Designing a nanobody against a putative pterin-4-alpha-carbinolamine dehydratase

A methionine at the very start of the target's chain marks this site, heading a loop that lies beside a helical surface of mixed polar and nonpolar residues. The target is a putative pterin-4-alpha-carbinolamine dehydratase from Gammaproteobacteria, and the binder is a 124-residue nanobody. All structures and binding effects here are computed, not measured.

Target sequence: MNMPTLQLTAEQLAQALDTLNKTKGGWSLQDDKLSKQYKFSDFQHAFGFMTICALYCEKVNHHPEWSNVYNRVNVQLTTHDAAGISDKDVALAQQMDDIFTMLAH

Starting nanobody: AVQLQASGGGFVQPGGSLRLSCAASGFTFSDYGMGWFRQAPGKEREFVSYINSIGVITYYADSVKGRFTISRDNSKNTVYLQMNSLRAEDTATYYCAKHLIKYGGASSEDDFYWGQGTQVTVSS

The predicted pose of the binder on its target:
Amino acid sequence: MNMPTLQLTAEQLAQALDTLNKTKGGWSLQDDKLSKQYKFSDFQHAFGFMTICALYCEKVNHHPEWSNVYNRVNVQLTTHDAAGISDKDVALAQQMDDIFTMLAH
Amino acid sequence: AVQLQASGGGFVQPGGSLRLSCAASGFTFSDYGMGWFRQAPGKEREFVSYINSIGVITYYADSVKGRFTISRDNSKNTVYLQMNSLRAEDTATYYCAKHLIKYGGASSEDDFYWGQGTQVTVSS
Repeated sequence: MNMPTLQLTAEQLAQALDTLNKTKGGWSLQDDKLSKQYKFSDFQHAFGFMTICALYCEKVNHHPEWSNVYNRVNVQLTTHDAAGISDKDVALAQQMDDIFTMLAH
Repeated sequence: AVQLQASGGGFVQPGGSLRLSCAASGFTFSDYGMGWFRQAPGKEREFVSYINSIGVITYYADSVKGRFTISRDNSKNTVYLQMNSLRAEDTATYYCAKHLIKYGGASSEDDFYWGQGTQVTVSS
């Protein structure tokens, strides 16, 4: 039995953003998606970040809309089945921030 | 080792209330979503409620919406289930469960580690 994937209410989204931004920061709503840009010292770190994130994405079967230009990774998170932002997007945001923190050291 | 110790079950009349608690250890509690499942004799396990790692996002089975409230206290490594307006059909063993995946973004009942159960009996 699978739990349904539901769009966050406006209150839940606001609280989730507040929580995400208290720890690592940089999350906002752009185009109705949970959005952040990561910046690294070089391409190797940016691509390594994406590679490590991809392992988690496959484990949870949830993937970002993202792009990379040299040392920057732009991330937008949304859930098609929910027609908006769901708990899957918040979970992925948390994991990506943890991975970024590991690589920045 | 992951340990989930559910408590607070008992006998209650229809319309009554109970509060279940689940003390957790052996993992970083604030990194994982938590849930409650139940199983009556001769029936399959049934999802009851889920709360995400930060306590902001909750889900409820249709059969318990409006009557049950899940919450968590990350400082005490504890998840709770407040059960109000109890009915005979709520009689079951209730299990606390930990999501297996950090932050818990994708969920099915197969994605949980199960604790020991506590019995809830609703009868006149």

Residues are numbered sequentially along each chain, with no antibody numbering scheme. At the start, the binder's CDR2 lies against target L6, L8, Q12, Q15, T19 and D87. Its CDR3 reaches the helices around target Y56 and D98, and joins framework F47 at the target's N-terminal loop. Each mutant is built on and compared with the baseline, the best design so far, and every swap is in the binder.

The first mutant combines Y103N and S107F. Y103 lies across target A91, Q94, Q95 and D98 and hydrogen-bonds to D98, while S107 pairs its backbone with that of target M3. The predicted consequence for complex formation is a large loss. No reliable bound structure emerges. Asparagine probably cannot replace the broad aromatic ring, though either swap could be responsible.

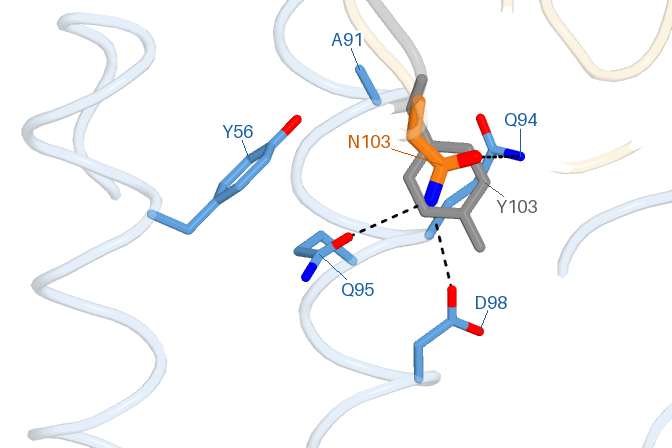
Y103N beside target A91, Q94, Q95 and D98, with the old side chain gray, the new one orange and target residues blue. Here and below, any dashes link polar atoms that lie close in one sampled model; the text goes by what most predictions agree on, which may be fewer bonds.

Y50F and Y103P alter two tyrosines, one resting on target M3 and the other bonded to target D98. This mutant is predicted to bind far less avidly than the baseline, and it cannot be placed with confidence. Proline removes the aromatic ring and constrains the backbone, making it a likelier culprit than the mild Y50F.

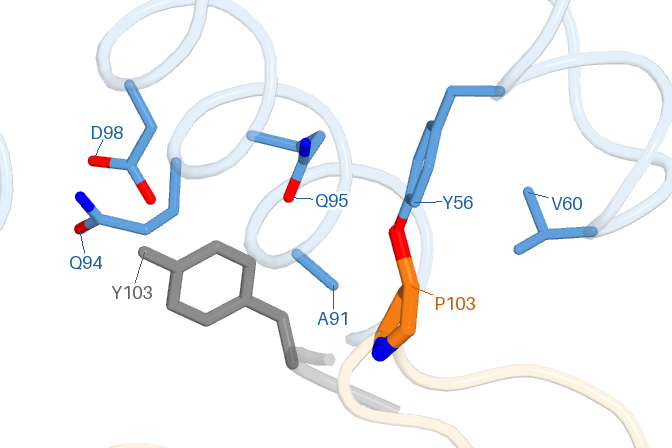
Y103P with target Y56, V60, Q94 and D98.

I57L reshapes a side chain touching target L8 and D87, and E109D shortens one whose backbone bonds to target M1. With both applied, predicted binding is reduced. L57 keeps its neighbors and adds target Q12, but D109 only grazes M1. The lost backbone bond may explain the decline.

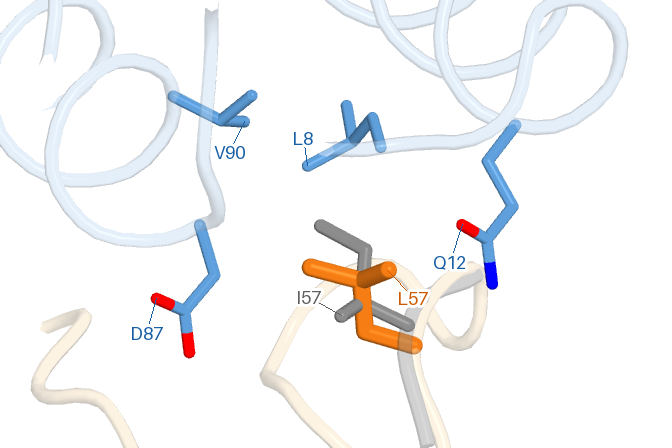
I57L among target L8, Q12, D87 and V90.

V56I comes with I101D. Binder V56 touches target Q12 and Q15, and I101 sits against target Y56, K59 and V60. The computed effect on association is a loss. I56 keeps its packing and gains a backbone bond to Q12. D101 trades its packing for a salt bridge to K59, and binder K102 loses its backbone bond to Y56. This patch seems to prefer nonpolar cover to a charge pair.

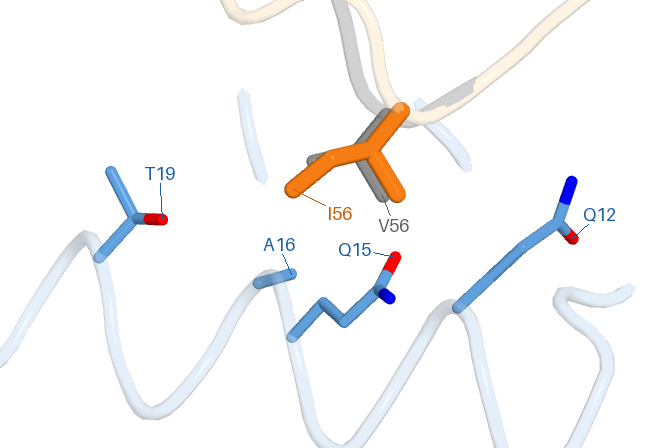
V56I beside target Q12, Q15, A16 and T19.

T58A and G105S change residues that only brush target Q12 and D87, respectively. The mutant is expected to bind about as well as the baseline, which remains the starting design. S105 gains a hydrogen bond to D87, perhaps worth little more than the bonds to water it replaces.

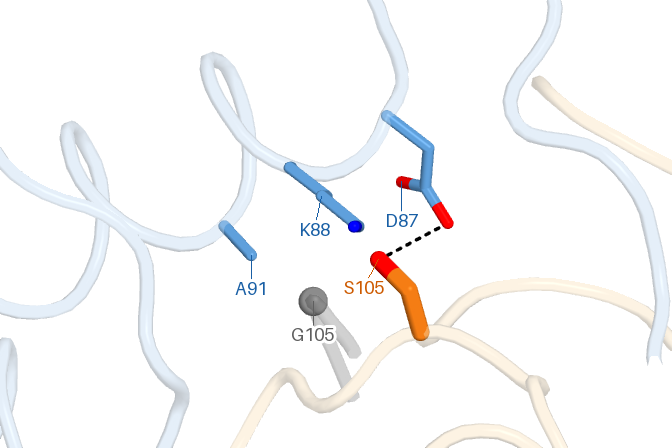
G105S near target D87, K88 and A91.

Y59W is paired with D110E. Binder Y59 contacts target L6 and D87 and hydrogen-bonds to the latter, while D110 has no lasting partner on the target. With these swaps, modelled binding is enhanced, and both enter the baseline. W59 lies against target M3 and D87 without the hydrogen bond. The larger ring probably matters more than E110, which still makes no steady contact, but neither is tested alone.

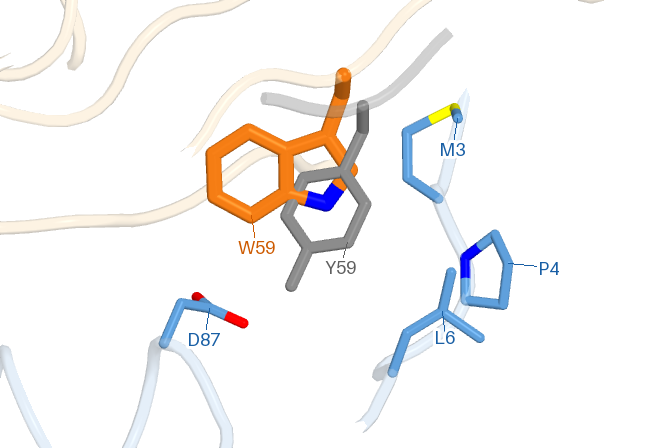
Y59W with target M3, P4, L6 and D87.

I57N and Y103H replace the isoleucine on target L8 and D87 and the tyrosine on the helix bearing target D98. The predicted result for complex formation is no real difference, and the baseline stands. The binder shifts, N57 bonds to the backbone of target Q12, and H103 touches target Q94, keeps the bond to D98 and adds a backbone bond to target Y56. A ring that can donate a hydrogen bond may be what position 103 needs.

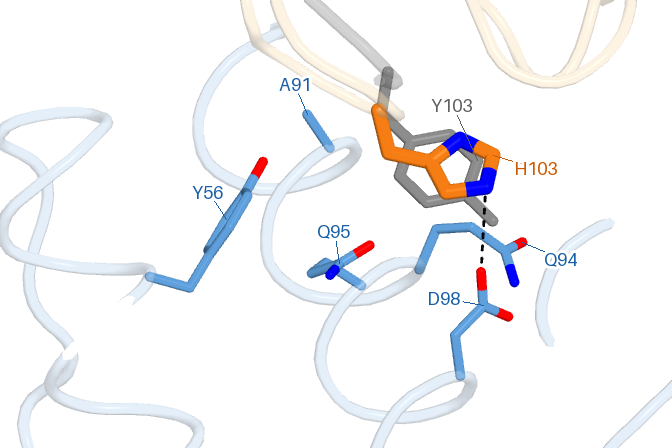
Y103H beside target Y56, Q94 and D98.

T58N and S108Y affect residues in glancing contact with target Q12 and M1. This mutant is predicted to bind less avidly than the baseline. Y108 settles against target N2, and binder N52 and S107 gain hydrogen bonds to target D87 and M3. These added contacts do not explain the decline.

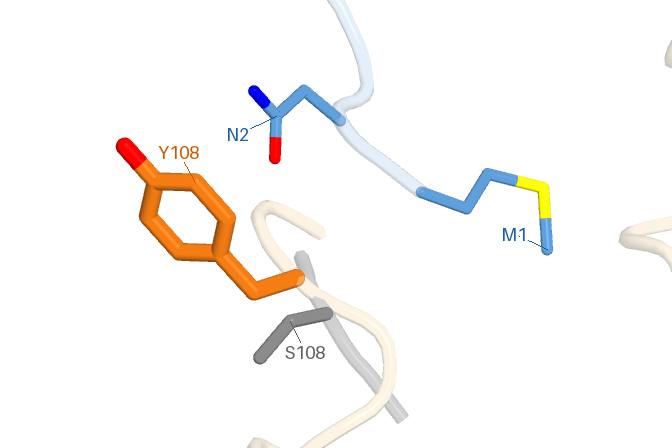
S108Y next to target M1 and N2.

G105A and S107D replace residues that skim target D87 and N2. With the pair in place, computed binding is reduced. A105 meets target D87 and K88, and D107 forms a salt bridge with K88, but binder W59 comes off D87. The new contacts may come at the expense of a better fit nearby.

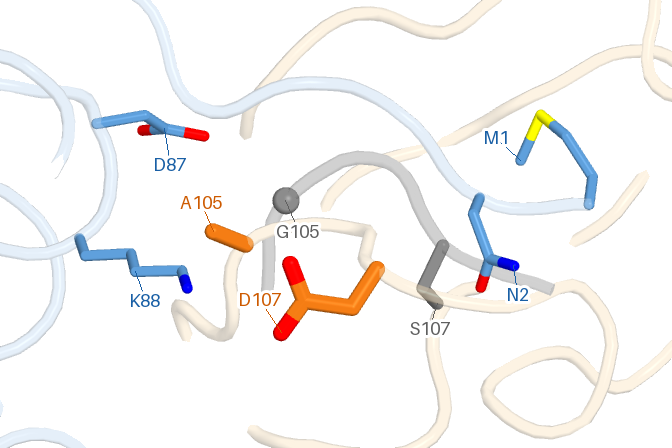
S107D and G105A with target M1, N2, D87 and K88.

I54S accompanies S108M. I54 rests on target A16 and T19, while S108 hardly reaches target M1. The expected effect on binding is a large loss. S54 only grazes T19, binder S53 loses a hydrogen bond to target Q94, and M108 gains little. Removing nonpolar bulk from the helix face is the likely cost.

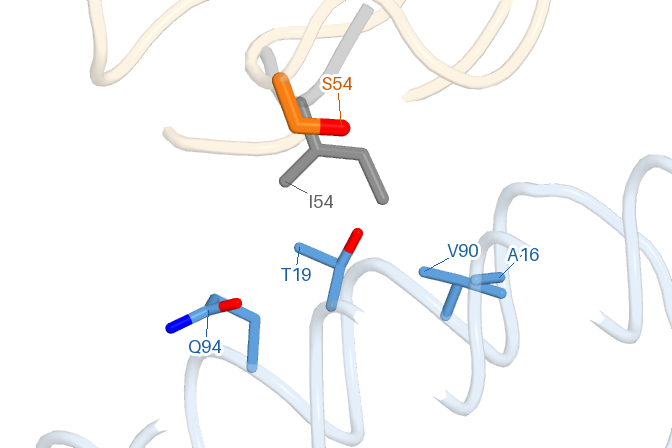
I54S among target A16, T19, V90 and Q94.

I54L and S107T change the same isoleucine on target A16 and T19, along with the serine near target N2. The mutant is modelled as binding less tightly than the baseline. L54 keeps T19 but exchanges A16 for target Q94, T107 pairs backbones with target M3, and binder W59 moves from target D87 to L6. Isoleucine's shape may matter as well as its nonpolar character, although T107 could share the blame.

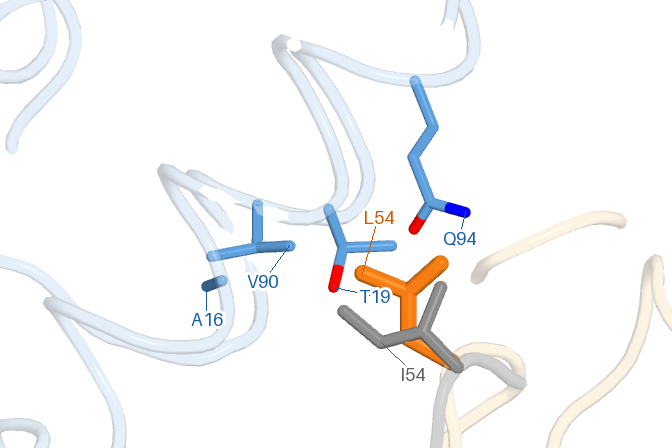
I54L with target A16, T19, V90 and Q94.

H99D and L100K put opposite charges at two CDR3 positions with no steady target contact. With both applied, predicted binding is enhanced, and this mutant becomes the baseline. Neither new residue engages the target, but binder Y50 regains target M3 and W59 bonds to the backbone of target P4. The benefit is presumably indirect, perhaps through the shape of CDR3.

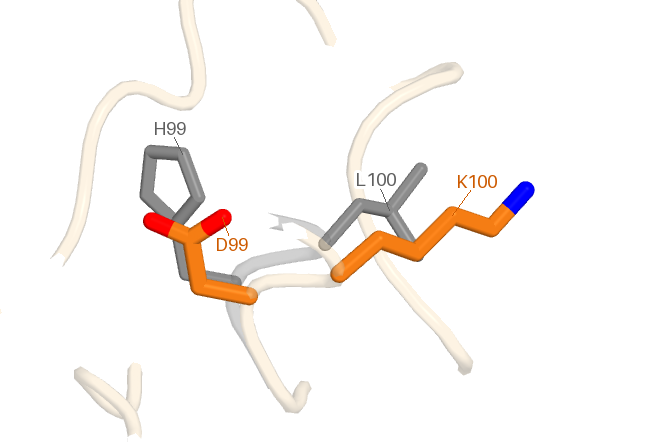
H99D and L100K, with no target residue close enough to draw.

W59F comes with A106K. W59 touches target M3 and D87 and bonds to the P4 backbone, while A106 brushes target M1 and M3. The computed consequence for the complex is a large loss. F59 contacts P4 and D87 but has no ring nitrogen to donate a hydrogen bond, and K106 reaches target V60. Both the smaller ring and the bulky new charge could contribute.

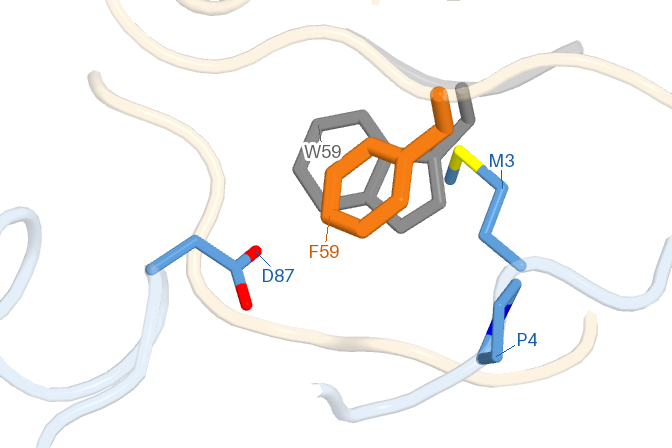
W59F beside target M3, P4 and D87.

W59Y and S107I replace that tryptophan on target M3, P4 and D87 and a serine now grazing target M1. This mutant is expected to bind far less avidly than the baseline. Y59 retains only M3, and I107 adds no firm contact. The result fits a preference for tryptophan, though the tyrosine is not tested alone.

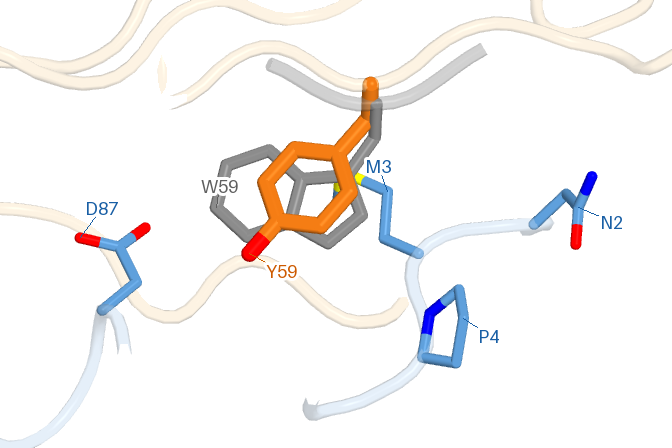
W59Y with target N2, M3, P4 and D87.

V56T and I57Q make two CDR2 residues polar, the first lying on target Q12 and Q15 and the second on target L8 and D87. With these swaps, predicted binding is sharply reduced, and no dependable bound arrangement is found. Since a mutant with N57 holds level, the trouble may be T56, glutamine's length, or losing both nonpolar side chains at once.

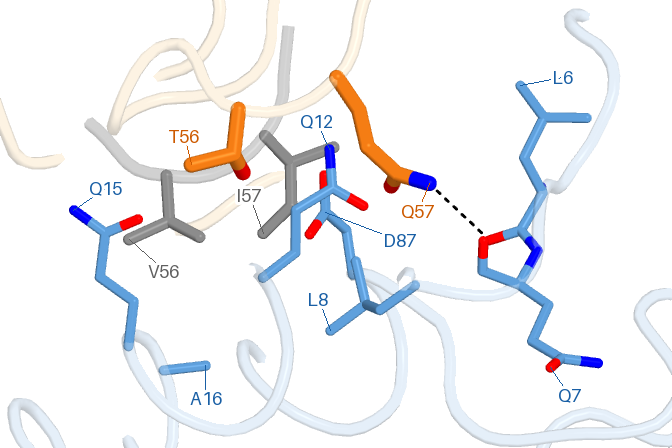
I57Q and V56T near target L8, Q12, Q15 and D87.

S53H and Y103F each remove a hydroxyl, one bonded to target Q94 and the other to target D98. The modelled effect on association is a loss. F103 keeps all the tyrosine's packing but not its hydrogen bond, and H53 only skims target A91 and Q94. This supports a role for the D98 bond, though the lost Q94 bond may also count.

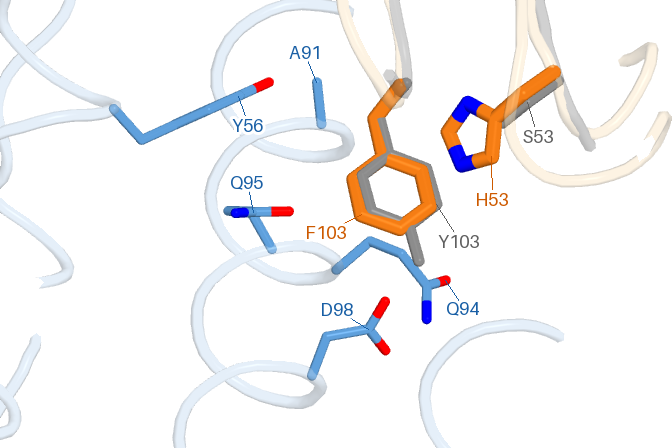
Y103F and S53H with target A91, Q94, Q95 and D98.

K102T is paired with S108F. K102 makes a salt bridge with target D98 and a backbone bond to target Y56, while S108 scarcely meets target M1. The mutant is predicted to bind far more weakly than the baseline and has no trustworthy pose. Losing the charge pair is a plausible cause, but the other mutants with a bulky residue at 108 also fall behind.

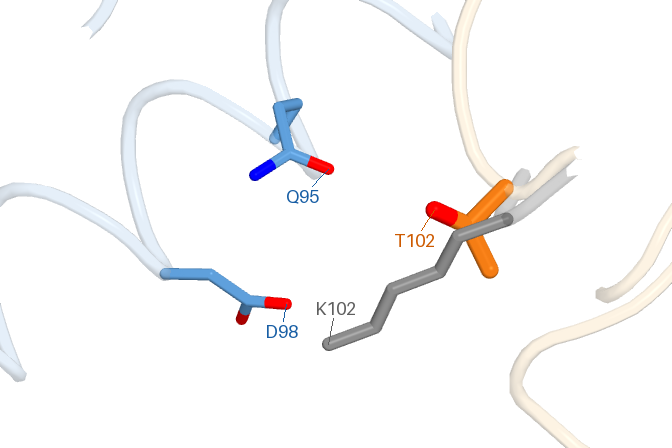
K102T, laid onto the earlier design's pose, beside target Q95 and D98.

G55A and E109F change two residues that have no steady target contact in the baseline. With both applied, computed binding is enhanced, and both are kept. The binder shifts, A55 meets target Q15 and T19, and F109 lies along target M1, N2 and M3 while pairing backbones with M1. Binder S53 gives up its bond to target Q94. New nonpolar contact at two separate places probably explains the gain, though the shares cannot be separated.

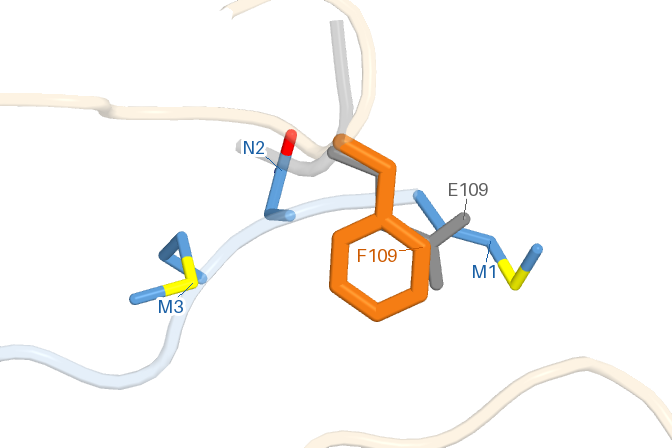
E109F with target M1, N2 and M3, the old binder laid onto the new pose.

That mutant is the best design overall, carrying G55A, Y59W, H99D, L100K, E109F and D110E. It is predicted to bind far better than the starting nanobody, and its interface is modelled with confidence.

Final nanobody: AVQLQASGGGFVQPGGSLRLSCAASGFTFSDYGMGWFRQAPGKEREFVSYINSIAVITWYADSVKGRFTISRDNSKNTVYLQMNSLRAEDTATYYCAKDKIKYGGASSFEDFYWGQGTQVTVSS

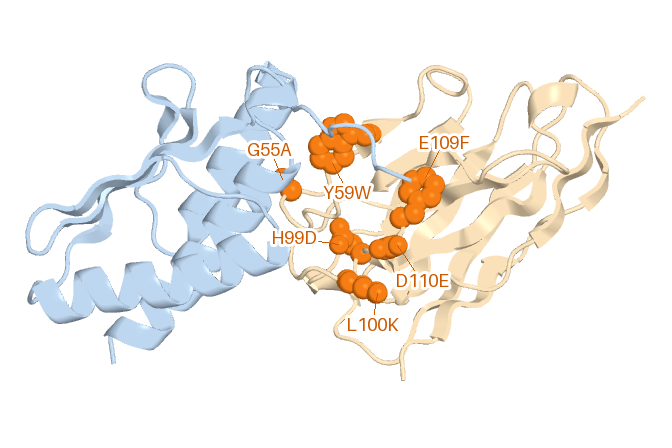
The whole final complex, with the target pale blue, the binder pale orange and side chains that differ from the start as orange spheres.

On the target's helices, the predictions favor a ring that donates a hydrogen bond at binder position 103 and a positive charge at 102, both directed at target D98. They also favor nonpolar side chains nearby, with I101 on target Y56 and V60, I54 on target T19, V90 and Q94, and a small A55 on target Q15 and T19. Along the target's N-terminal loop they favor aromatic cover. W59 lies on target L6, L8 and D87 and bonds to the Q7 backbone, while binder F37, F47, F109 and F112 gather around target M3. Backbone bonds from S107 and F109 hold the same loop.

The predictions disfavor mutants that strip the ring or donor from 103, shrink W59, replace I54, make 56 and 57 polar together, or enlarge S107 or S108. New salt bridges to target K59 or K88 bring no predicted gain in the mutants that form them. Because the swaps all come in pairs, each preference at a single position remains an inference.